# Tuning a minibinder against the acyltransferase YncA

The binder in this story covers a strongly charged face of YncA, an L-amino acid N-acyltransferase from Thalassobaculum. Glutamates, aspartates and histidines line the strands and loops, while lysines and arginines project from the neighboring helices. Every structure and outcome here is computed, and none has been measured.

The target sequence: MTLETVRSKPAGLPSTDLPPIVFIPAGAEDIDRLVDLKVAVMRGELERLGRYTPERAREKFVARFSPERTRLIDLDGRFAGCVTVTDHGAHVEIEHLYLTPACHGSGLGSRIMGVLMDEARALGKPIRLTVLNGSPANRFYQRLGFVETERDPIDIQYFWTP

The starting binder: MTEAELVEDLIRRALAAARAEAGKGFSLADVEEVERVLRREAKTKDEFRSALFNAANDARLPKELRAVLRRFYRDAFLSKD

Backbone model:
């Protein structure tokens, strides 16, 4: 992951003026902010499935939080979200891709996934991820070329290969 | 509990979930193959998580067995709910 815009891109025209994405390693001190972000993004979907309480949302996130695999997303000096990326050897798993509401509809999610898909391509590894059944995120990943491999009443499994 | 005991407990619980559904599209021999892989690859909790994830997505295993492993993985490691 690079911290700088490729101003020196070979033979290229100048980049468009979108601000660069910066990934920052998460720490334990980020837990409360990331729980709040999860709630802001996921609450409606979890309520629809009958699986939301504030206690459950916090408990589940705290129990599974891995700062060493979680990246904060900075856009133009401002906190824009997070993503967790795990290399399992045979597959890369992406989870907790949460963007602040101010960044929705901006194309940021597609840009972040483009970077992660490039990382996976460089490793020669496919990506797998899981989306709640009925979530708008299902259409998002399908448009990026992810294909459904399995589903149950709770969630849908997705696969992308370079 | 030591990490080795934790990993042993996780392996036993994953295999128990799979054995409970043996005969529904896969055999006890398929479960024994998963056991061999998990015990070979998982000495830490992180290694168990990855070995289970990879087995749950291993196309050489029966689809129904992969589904059992995936449900166990979700319950043990995912925080999306």
């Amino acid at each position: 992951m690079t911290l700088e815009t490729v101003r020196s891109k070979p033979a290229g025209l100048p980049s468009t003026d979108l601000p660069p994405i910066v990934f920052i390693p998460a720490g334990a001190e980020d837990i409360d902010r990331l729980v709040d972000l999860k709630v802001a993004v996921m609450r409606g979907e979890l309520e629809r499935l009958g699986r939301y309480t504030p206690e459950r949302a916090r408990e589940k996130f705290v129990a599974r939080f891995s700062p060493e695999r979680t990246r904060l997303i900075d856009l133009d000096g401002r906190f824009a979200g997070c993503v967790t990326v795990t290399d399992h050897g045979a597959h890369v798993e992406i989870e907790h891709l949460y963007l602040t509401p101010a960044c929705h509809g901006s194309g940021l999610g597609s840009r972040i996934m483009g970077v992660l898909m490039d990382e996976a391509r460089a490793l020669g590894k496919p990506i797998r991820l899981t989306v709640l059944n009925g979530s708008p995120a299902n259409r998002f990943y399908q448009r990026l070329g992810f294909v459904e491999t399995e589903r149950d009443p709770i969630d849908i499994q997705y696969f992308w290969t370079p | 509990m030591t990490e080795a005991e934790l990993v042993e407990d996780l392996i036993r619980r994953a295999l128990a979930a799979a054995r409970a559904e043996a005969g529904k599209g896969f055999s006890l021999a398929d479960v024994e193959e998963v056991e061999r892989v998990l015990r070979r690859e998982a000495k830490t909790k992180d290694e168990f998580r990855s070995a289970l994830f990879n087995a749950a997505n291993d196309a050489r295993l029966p689809k129904e067995l992969r589904a059992v492993l995936r449900r166990f993985y979700r319950d043990a490691f995912l925080s999306k709910d």

This 81-residue design meets the target through its third and fourth helices and its C-terminal tail. It serves as the first lead, and each candidate is made from the current lead and compared with it.

## S50R + K63R + R66E + L78W

The binder's Ser50 hydrogen-bonds to target His88, and the Leu78 backbone bonds to target Arg64. Lys63 and Arg66 only graze the target's Glu150.

If these mutations are made, the binder is predicted to bind far worse. No reliable pose emerges. Arginine may crowd His88, or the new glutamate may repel Glu150, but the effects cannot be separated.

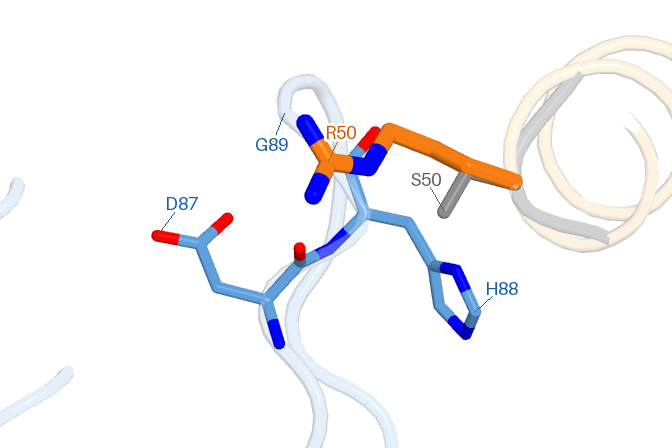
S50R, overlaid on the lead's pose near target His88, with the old side chain gray, the new one orange and target residues blue. These views use one predicted model apiece and draw its polar contacts as dashes; the text goes by what most predictions agree on, which may be fewer bonds.

## S79D

In the binder's tail, Ser79 rests against target Lys60 and Arg64, hydrogen-bonds to His96 and reaches Lys38 through its backbone.

The predicted consequence for complex formation is a gain, and this candidate becomes the current lead. Asp79 forms a salt bridge with Lys38 while staying against Lys60, Arg64 and His96. A negative charge probably suits such basic surroundings better than a neutral hydroxyl.

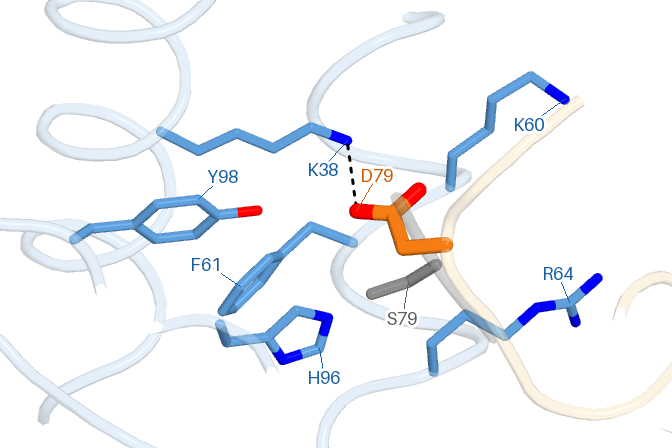
S79D among target Lys38, Lys60, Arg64 and His96.

## A16R + R49H + A76Y + K80G

The binder's Arg49 lies on target His88 and forms salt bridges with Glu93 and Glu95. Lys80 touches target Thr130, Ala76 brushes Arg64, and Ala16 has no lasting contact.

These mutations compromise predicted affinity. His49 bonds to target Arg64 but gives up the glutamates, and the tail rearranges, with Gly80 bonding to target Arg51 and Arg56. The lost salt bridges are a plausible cause, though not an isolated one.

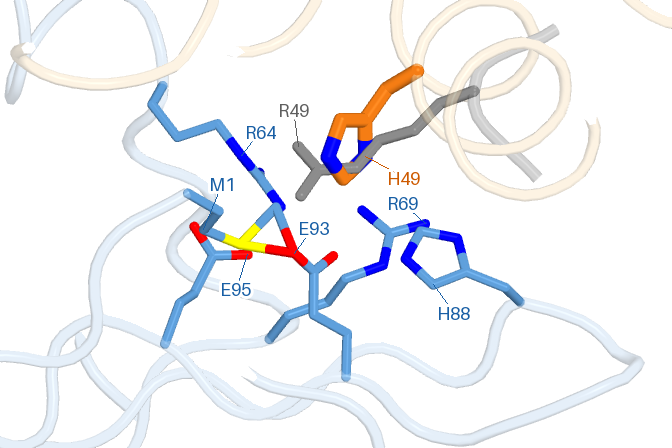
R49H near target Arg64, His88, Glu93 and Glu95.

## A67L + F77G

Both positions are in the binder's fourth helix. Ala67 makes only glancing contact with target Glu150, as Phe77 does with Arg64 and Glu95.

With this pair, the binder is expected to bind much more weakly, and no dependable pose is found. Such faint contacts do not explain the drop. Replacing a large ring with flexible glycine might destabilize the helix itself.

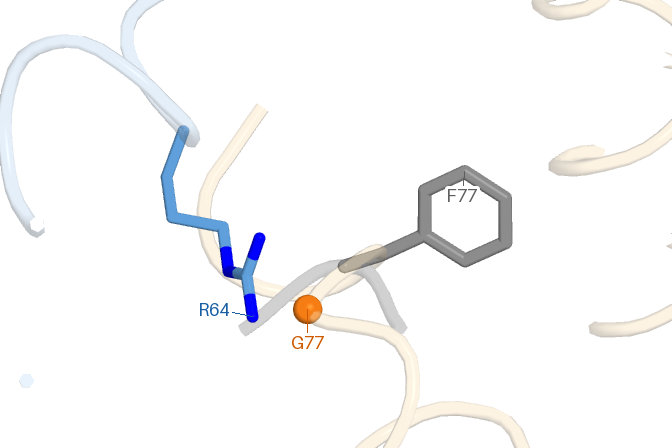
F77G, overlaid on the lead's pose beside target Arg64.

## D75E

Asp75, also in the fourth helix, hydrogen-bonds to target Arg64 through its backbone.

For complex formation, the modelled result is a loss. Glu75 keeps both the charge and the backbone bond, so the contacts offer no explanation.

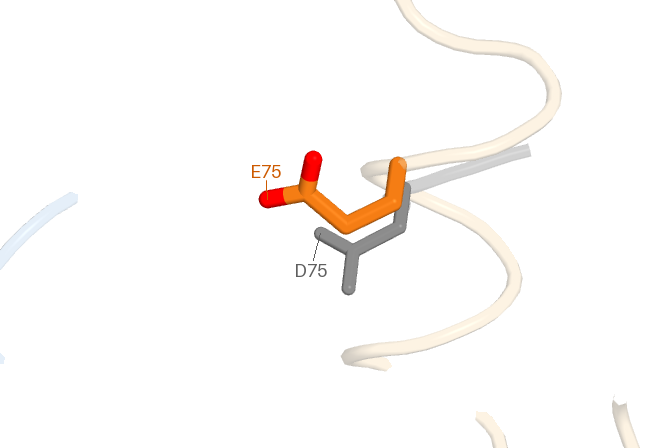
D75E, with no target residue close enough to be drawn.

## R49Q + S50L + F53Y + K80Y

The binder's Arg49, Ser50 and Phe53 all gather on target His88. Arg49 also pairs with Glu93 and Glu95, and Phe53 lies against His91, Glu93 and Arg128. Lys80 touches target Thr130.

The mutations sharply reduce predicted affinity and leave no trustworthy pose. Glutamine cannot form salt bridges and leucine lacks serine's hydroxyl, so the third helix may lose several holds at once.

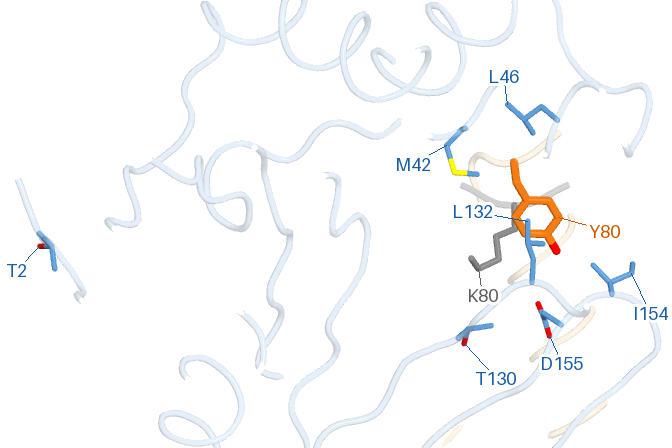
K80Y near target Thr130, Leu132, Ile154 and Asp155.

## R70E + R74I + D75P + L78F

The binder's Arg70 forms a salt bridge with target Glu150, and Arg74 does so with Asp152 and Asp155. The backbones of Asp75 and Leu78 bond to target Arg64.

If all four are changed, binding is predicted to be far worse, with no convincing pose. Reversing one charge and removing another opposite an acidic patch is probably costly, and proline may also distort the helix.

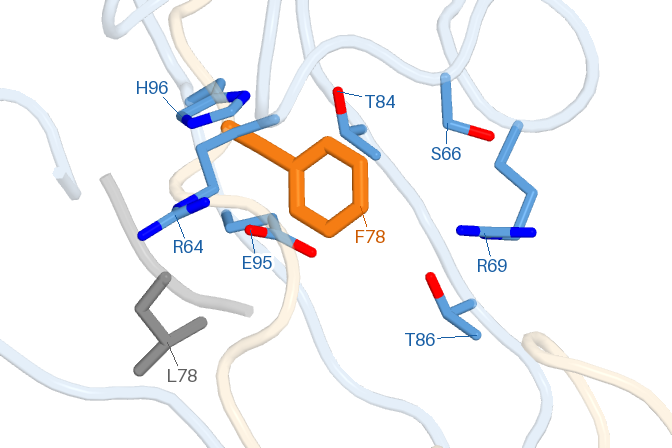
L78F, overlaid on the lead's pose near target Arg64, Glu95 and His96.

## R49M + F53L + Y73W + L78I

The binder's Arg49, Phe53 and Tyr73 converge on target Glu93, through a salt bridge, packing and a hydrogen bond respectively. The Leu78 backbone holds target Arg64.

The computed effect on complex formation is a large loss, and the binder finds no clear placement. Removing both a positive charge and a hydroxyl may leave Glu93 short of polar partners.

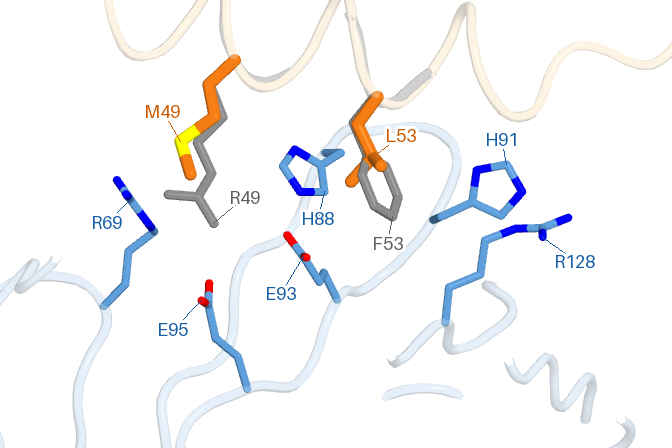
F53L and R49M, overlaid on the lead's pose near target His88, Glu93, Glu95 and Arg128.

## K80N + D81F

At the tip of the tail, Lys80 touches target Thr130, and Asp81 forms a salt bridge with target Lys60.

The pair boosts predicted affinity and becomes the current lead, with Asp79 retained. Asn80 hydrogen-bonds to target Tyr98 and touches Met1 and Met42. Phe81 settles against target Met1, Leu132, Ile154 and Asp155, while its backbone bonds to Lys60. Covering nonpolar surface may outweigh the lost salt bridge, although either mutation could be responsible.

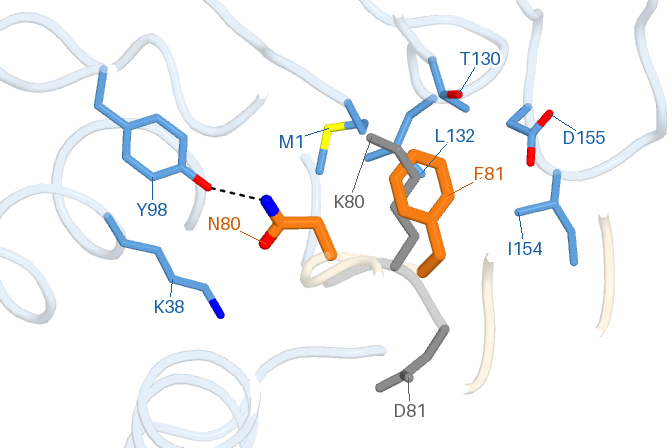
K80N and D81F near target Met1, Tyr98, Leu132 and Ile154.

## Y73H

Tyr73, in the binder's fourth helix, leans on target Glu93 and hydrogen-bonds to it.

If histidine takes its place, the binder is predicted to bind far worse. His73 makes only marginal contact with Glu93 and Arg64, and Asn80 leaves target Met1. The shorter side chain probably cannot span the distance that tyrosine's ring and hydroxyl cover.

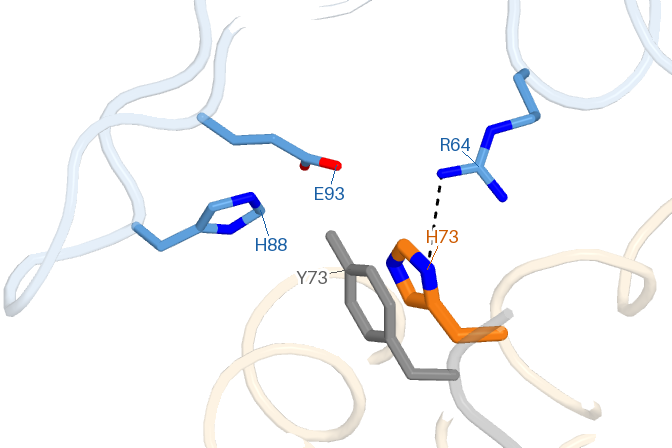
Y73H near target Arg64, His88 and Glu93.

## R49D + N57Q + F77A + D79A

The binder's Arg49 pairs with target Glu93 and Glu95, and Asp79 with target Lys38. Asn57 hydrogen-bonds to target Arg128, while Phe77 skims Arg64 and Glu95.

The expected consequence is a steep loss in complex formation, without a credible pose. Charge is a likely contributor, since Asp49 would face glutamates and Ala79 cannot pair with lysine.

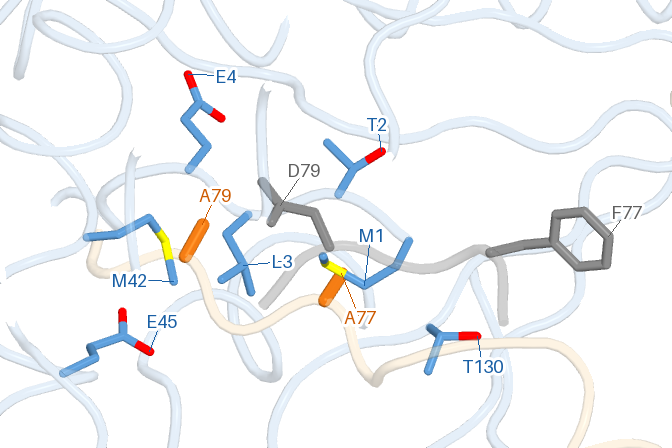
D79A and F77A, overlaid on the lead's pose near target Met1, Met42 and Thr130.

## A76E + L78K

The binder's Ala76 brushes target Arg64, and Leu78 now rests on target Glu95 and Thr130.

These mutations leave predicted affinity about the same, so the current lead stays. Both new residues bond to Arg64 through their backbones, and Lys78 forms salt bridges with target Glu93 and Glu95. The cost of stripping water from charged groups and losing leucine's packing may offset these additions.

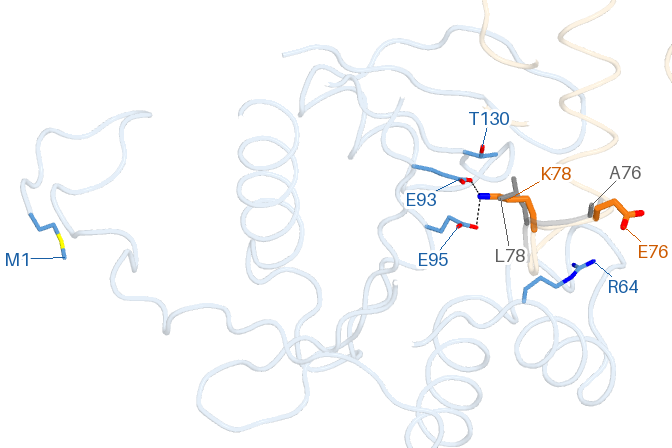
L78K and A76E near target Arg64, Glu93 and Glu95.

## K45Y + N57G + A76E + L78K

The same pair returns with two mutations in the binder's third helix. There, Lys45 has no lasting target contact, and Asn57 lies against target Arg128 and hydrogen-bonds to it.

With all four, the binder is predicted to bind better, and this candidate becomes the current lead. Glu76 and Lys78 repeat their contacts, and Tyr45 stays clear of the target. Gly57 hardly meets Arg128, but the binder's Phe53 backbone now bonds to it, and Asn54 reaches target Ala90.

Since the pair alone makes little difference, the gain seems to need K45Y, N57G or both. Removing a side chain may let the helix sit closer.

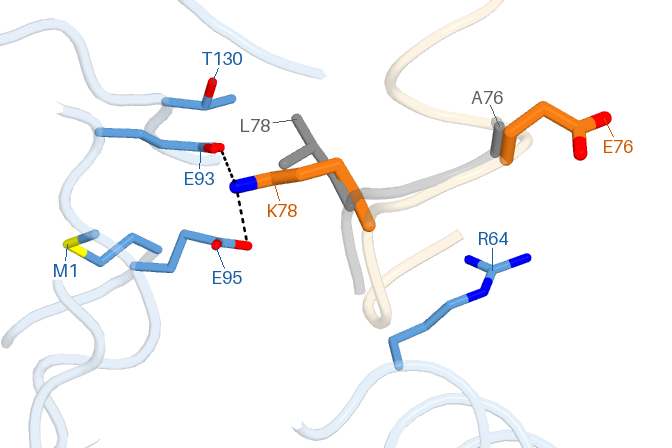
L78K and A76E in this candidate, near target Arg64, Glu93, Glu95 and Thr130.

## S50E + N80D

The binder's Ser50 hydrogen-bonds to target His88, and Asn80 now touches target Leu46.

The modelled outcome is a large loss in complex formation, with no reliable pose. Glutamate may be too long for serine's spot, and a charge may be unwelcome beside Leu46.

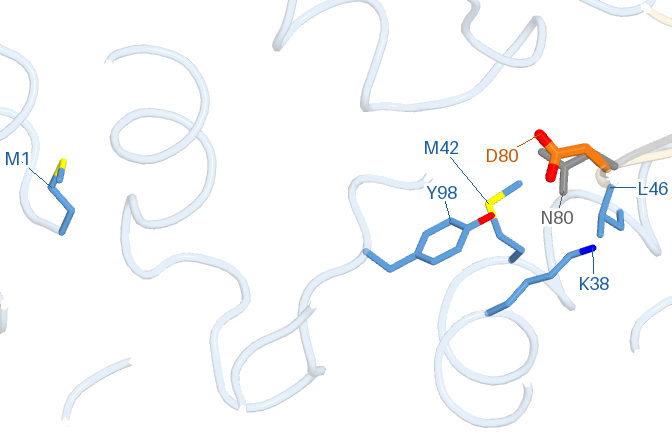
N80D near target Lys38, Met42, Leu46 and Tyr98.

## G57K

The binder's Gly57 makes only fleeting contact with target His91 and Arg128.

The mutation compromises predicted affinity. Lys57 lies against both residues and hydrogen-bonds to target Gln157, but the Phe53 backbone bond to Arg128 and the Asn54 contact with Ala90 disappear. Its bulk may hold the helix away, and its charge may clash with Arg128.

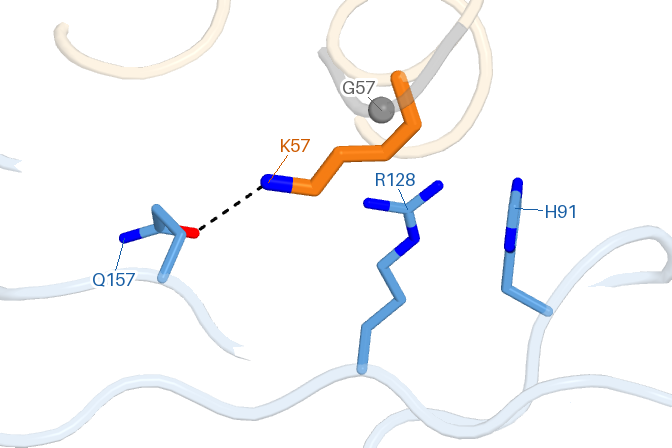
G57K beside target His91, Arg128 and Gln157.

## G57N + K78L + N80H + F81Q

The binder's Gly57 sits near target Arg128, and Lys78 pairs with target Glu93 and Glu95. Asn80 touches target Leu46, while Phe81 lies against Arg51, Leu132 and Ile154.

If these mutations are made, weaker binding is predicted. His80 and Gln81 hydrogen-bond to target Asp155 and Arg56 respectively, but the Lys78 salt bridges and the phenylalanine packing are gone. Asn57 regains its bond to Arg128, while Phe53 and Asn54 lose the same contacts as with lysine. That fits a preference for glycine, though the tail mutations may matter too.

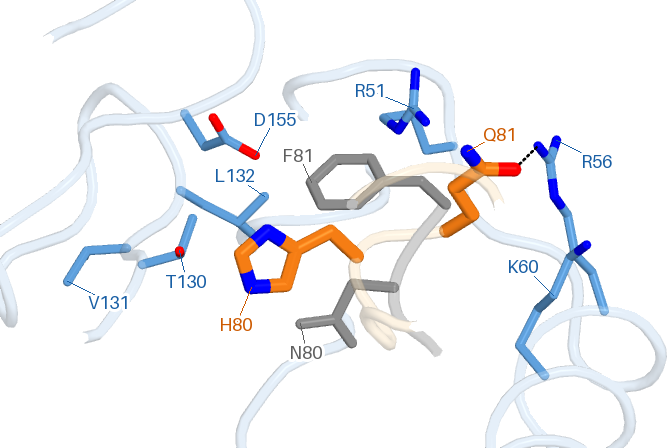
F81Q and N80H near target Arg51, Arg56, Leu132 and Asp155.

## The final design

The best design carries K45Y + N57G + A76E + L78K + S79D + K80N + D81F. It is predicted to bind far better than the starting binder, with a confidently modelled interface.

Its sequence: MTEAELVEDLIRRALAAARAEAGKGFSLADVEEVERVLRREAKTYDEFRSALFNAAGDARLPKELRAVLRRFYRDEFKDNF

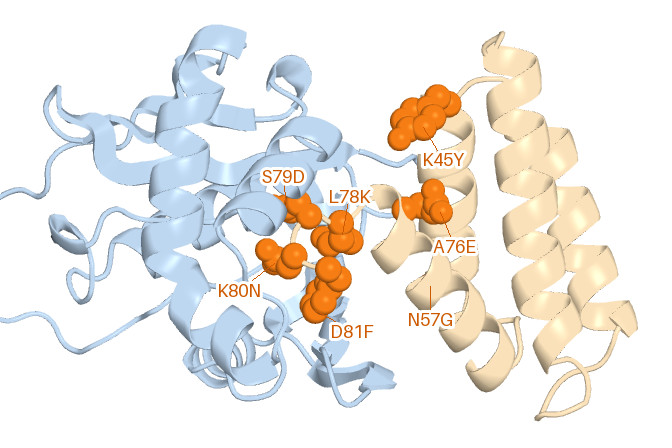
The final complex, with the target pale blue, the binder pale orange and side chains that differ from the start as orange spheres.

## What YncA wants from a binder

The predictions favor matching charge patch by patch. Binder Arg49 faces target Glu93 and Glu95, Arg70 and Arg74 face Glu150, Asp152 and Asp155, and Asp79 suits the basic cluster around Lys38. Lys78 also reaches Glu93 and Glu95, though it shows no benefit when paired only with Glu76.

Single mutations support tyrosine over histidine at binder position 73, aspartate over serine at 79, aspartate over glutamate at 75, and glycine over lysine at 57. Combined mutations suggest, less firmly, a small polar Ser50 and an aromatic Phe53 against target His88, a neutral Asn80, and a nonpolar Phe81 against target Leu132 and Ile154.

The models argue against placing acids opposite the target's acidic patches, adding bulk at binder positions 50 and 57, or stripping Phe77 from the fourth helix. They also caution against judging a mutation by its new contacts alone, since a side chain can gain a hydrogen bond while its neighbors lose their grip.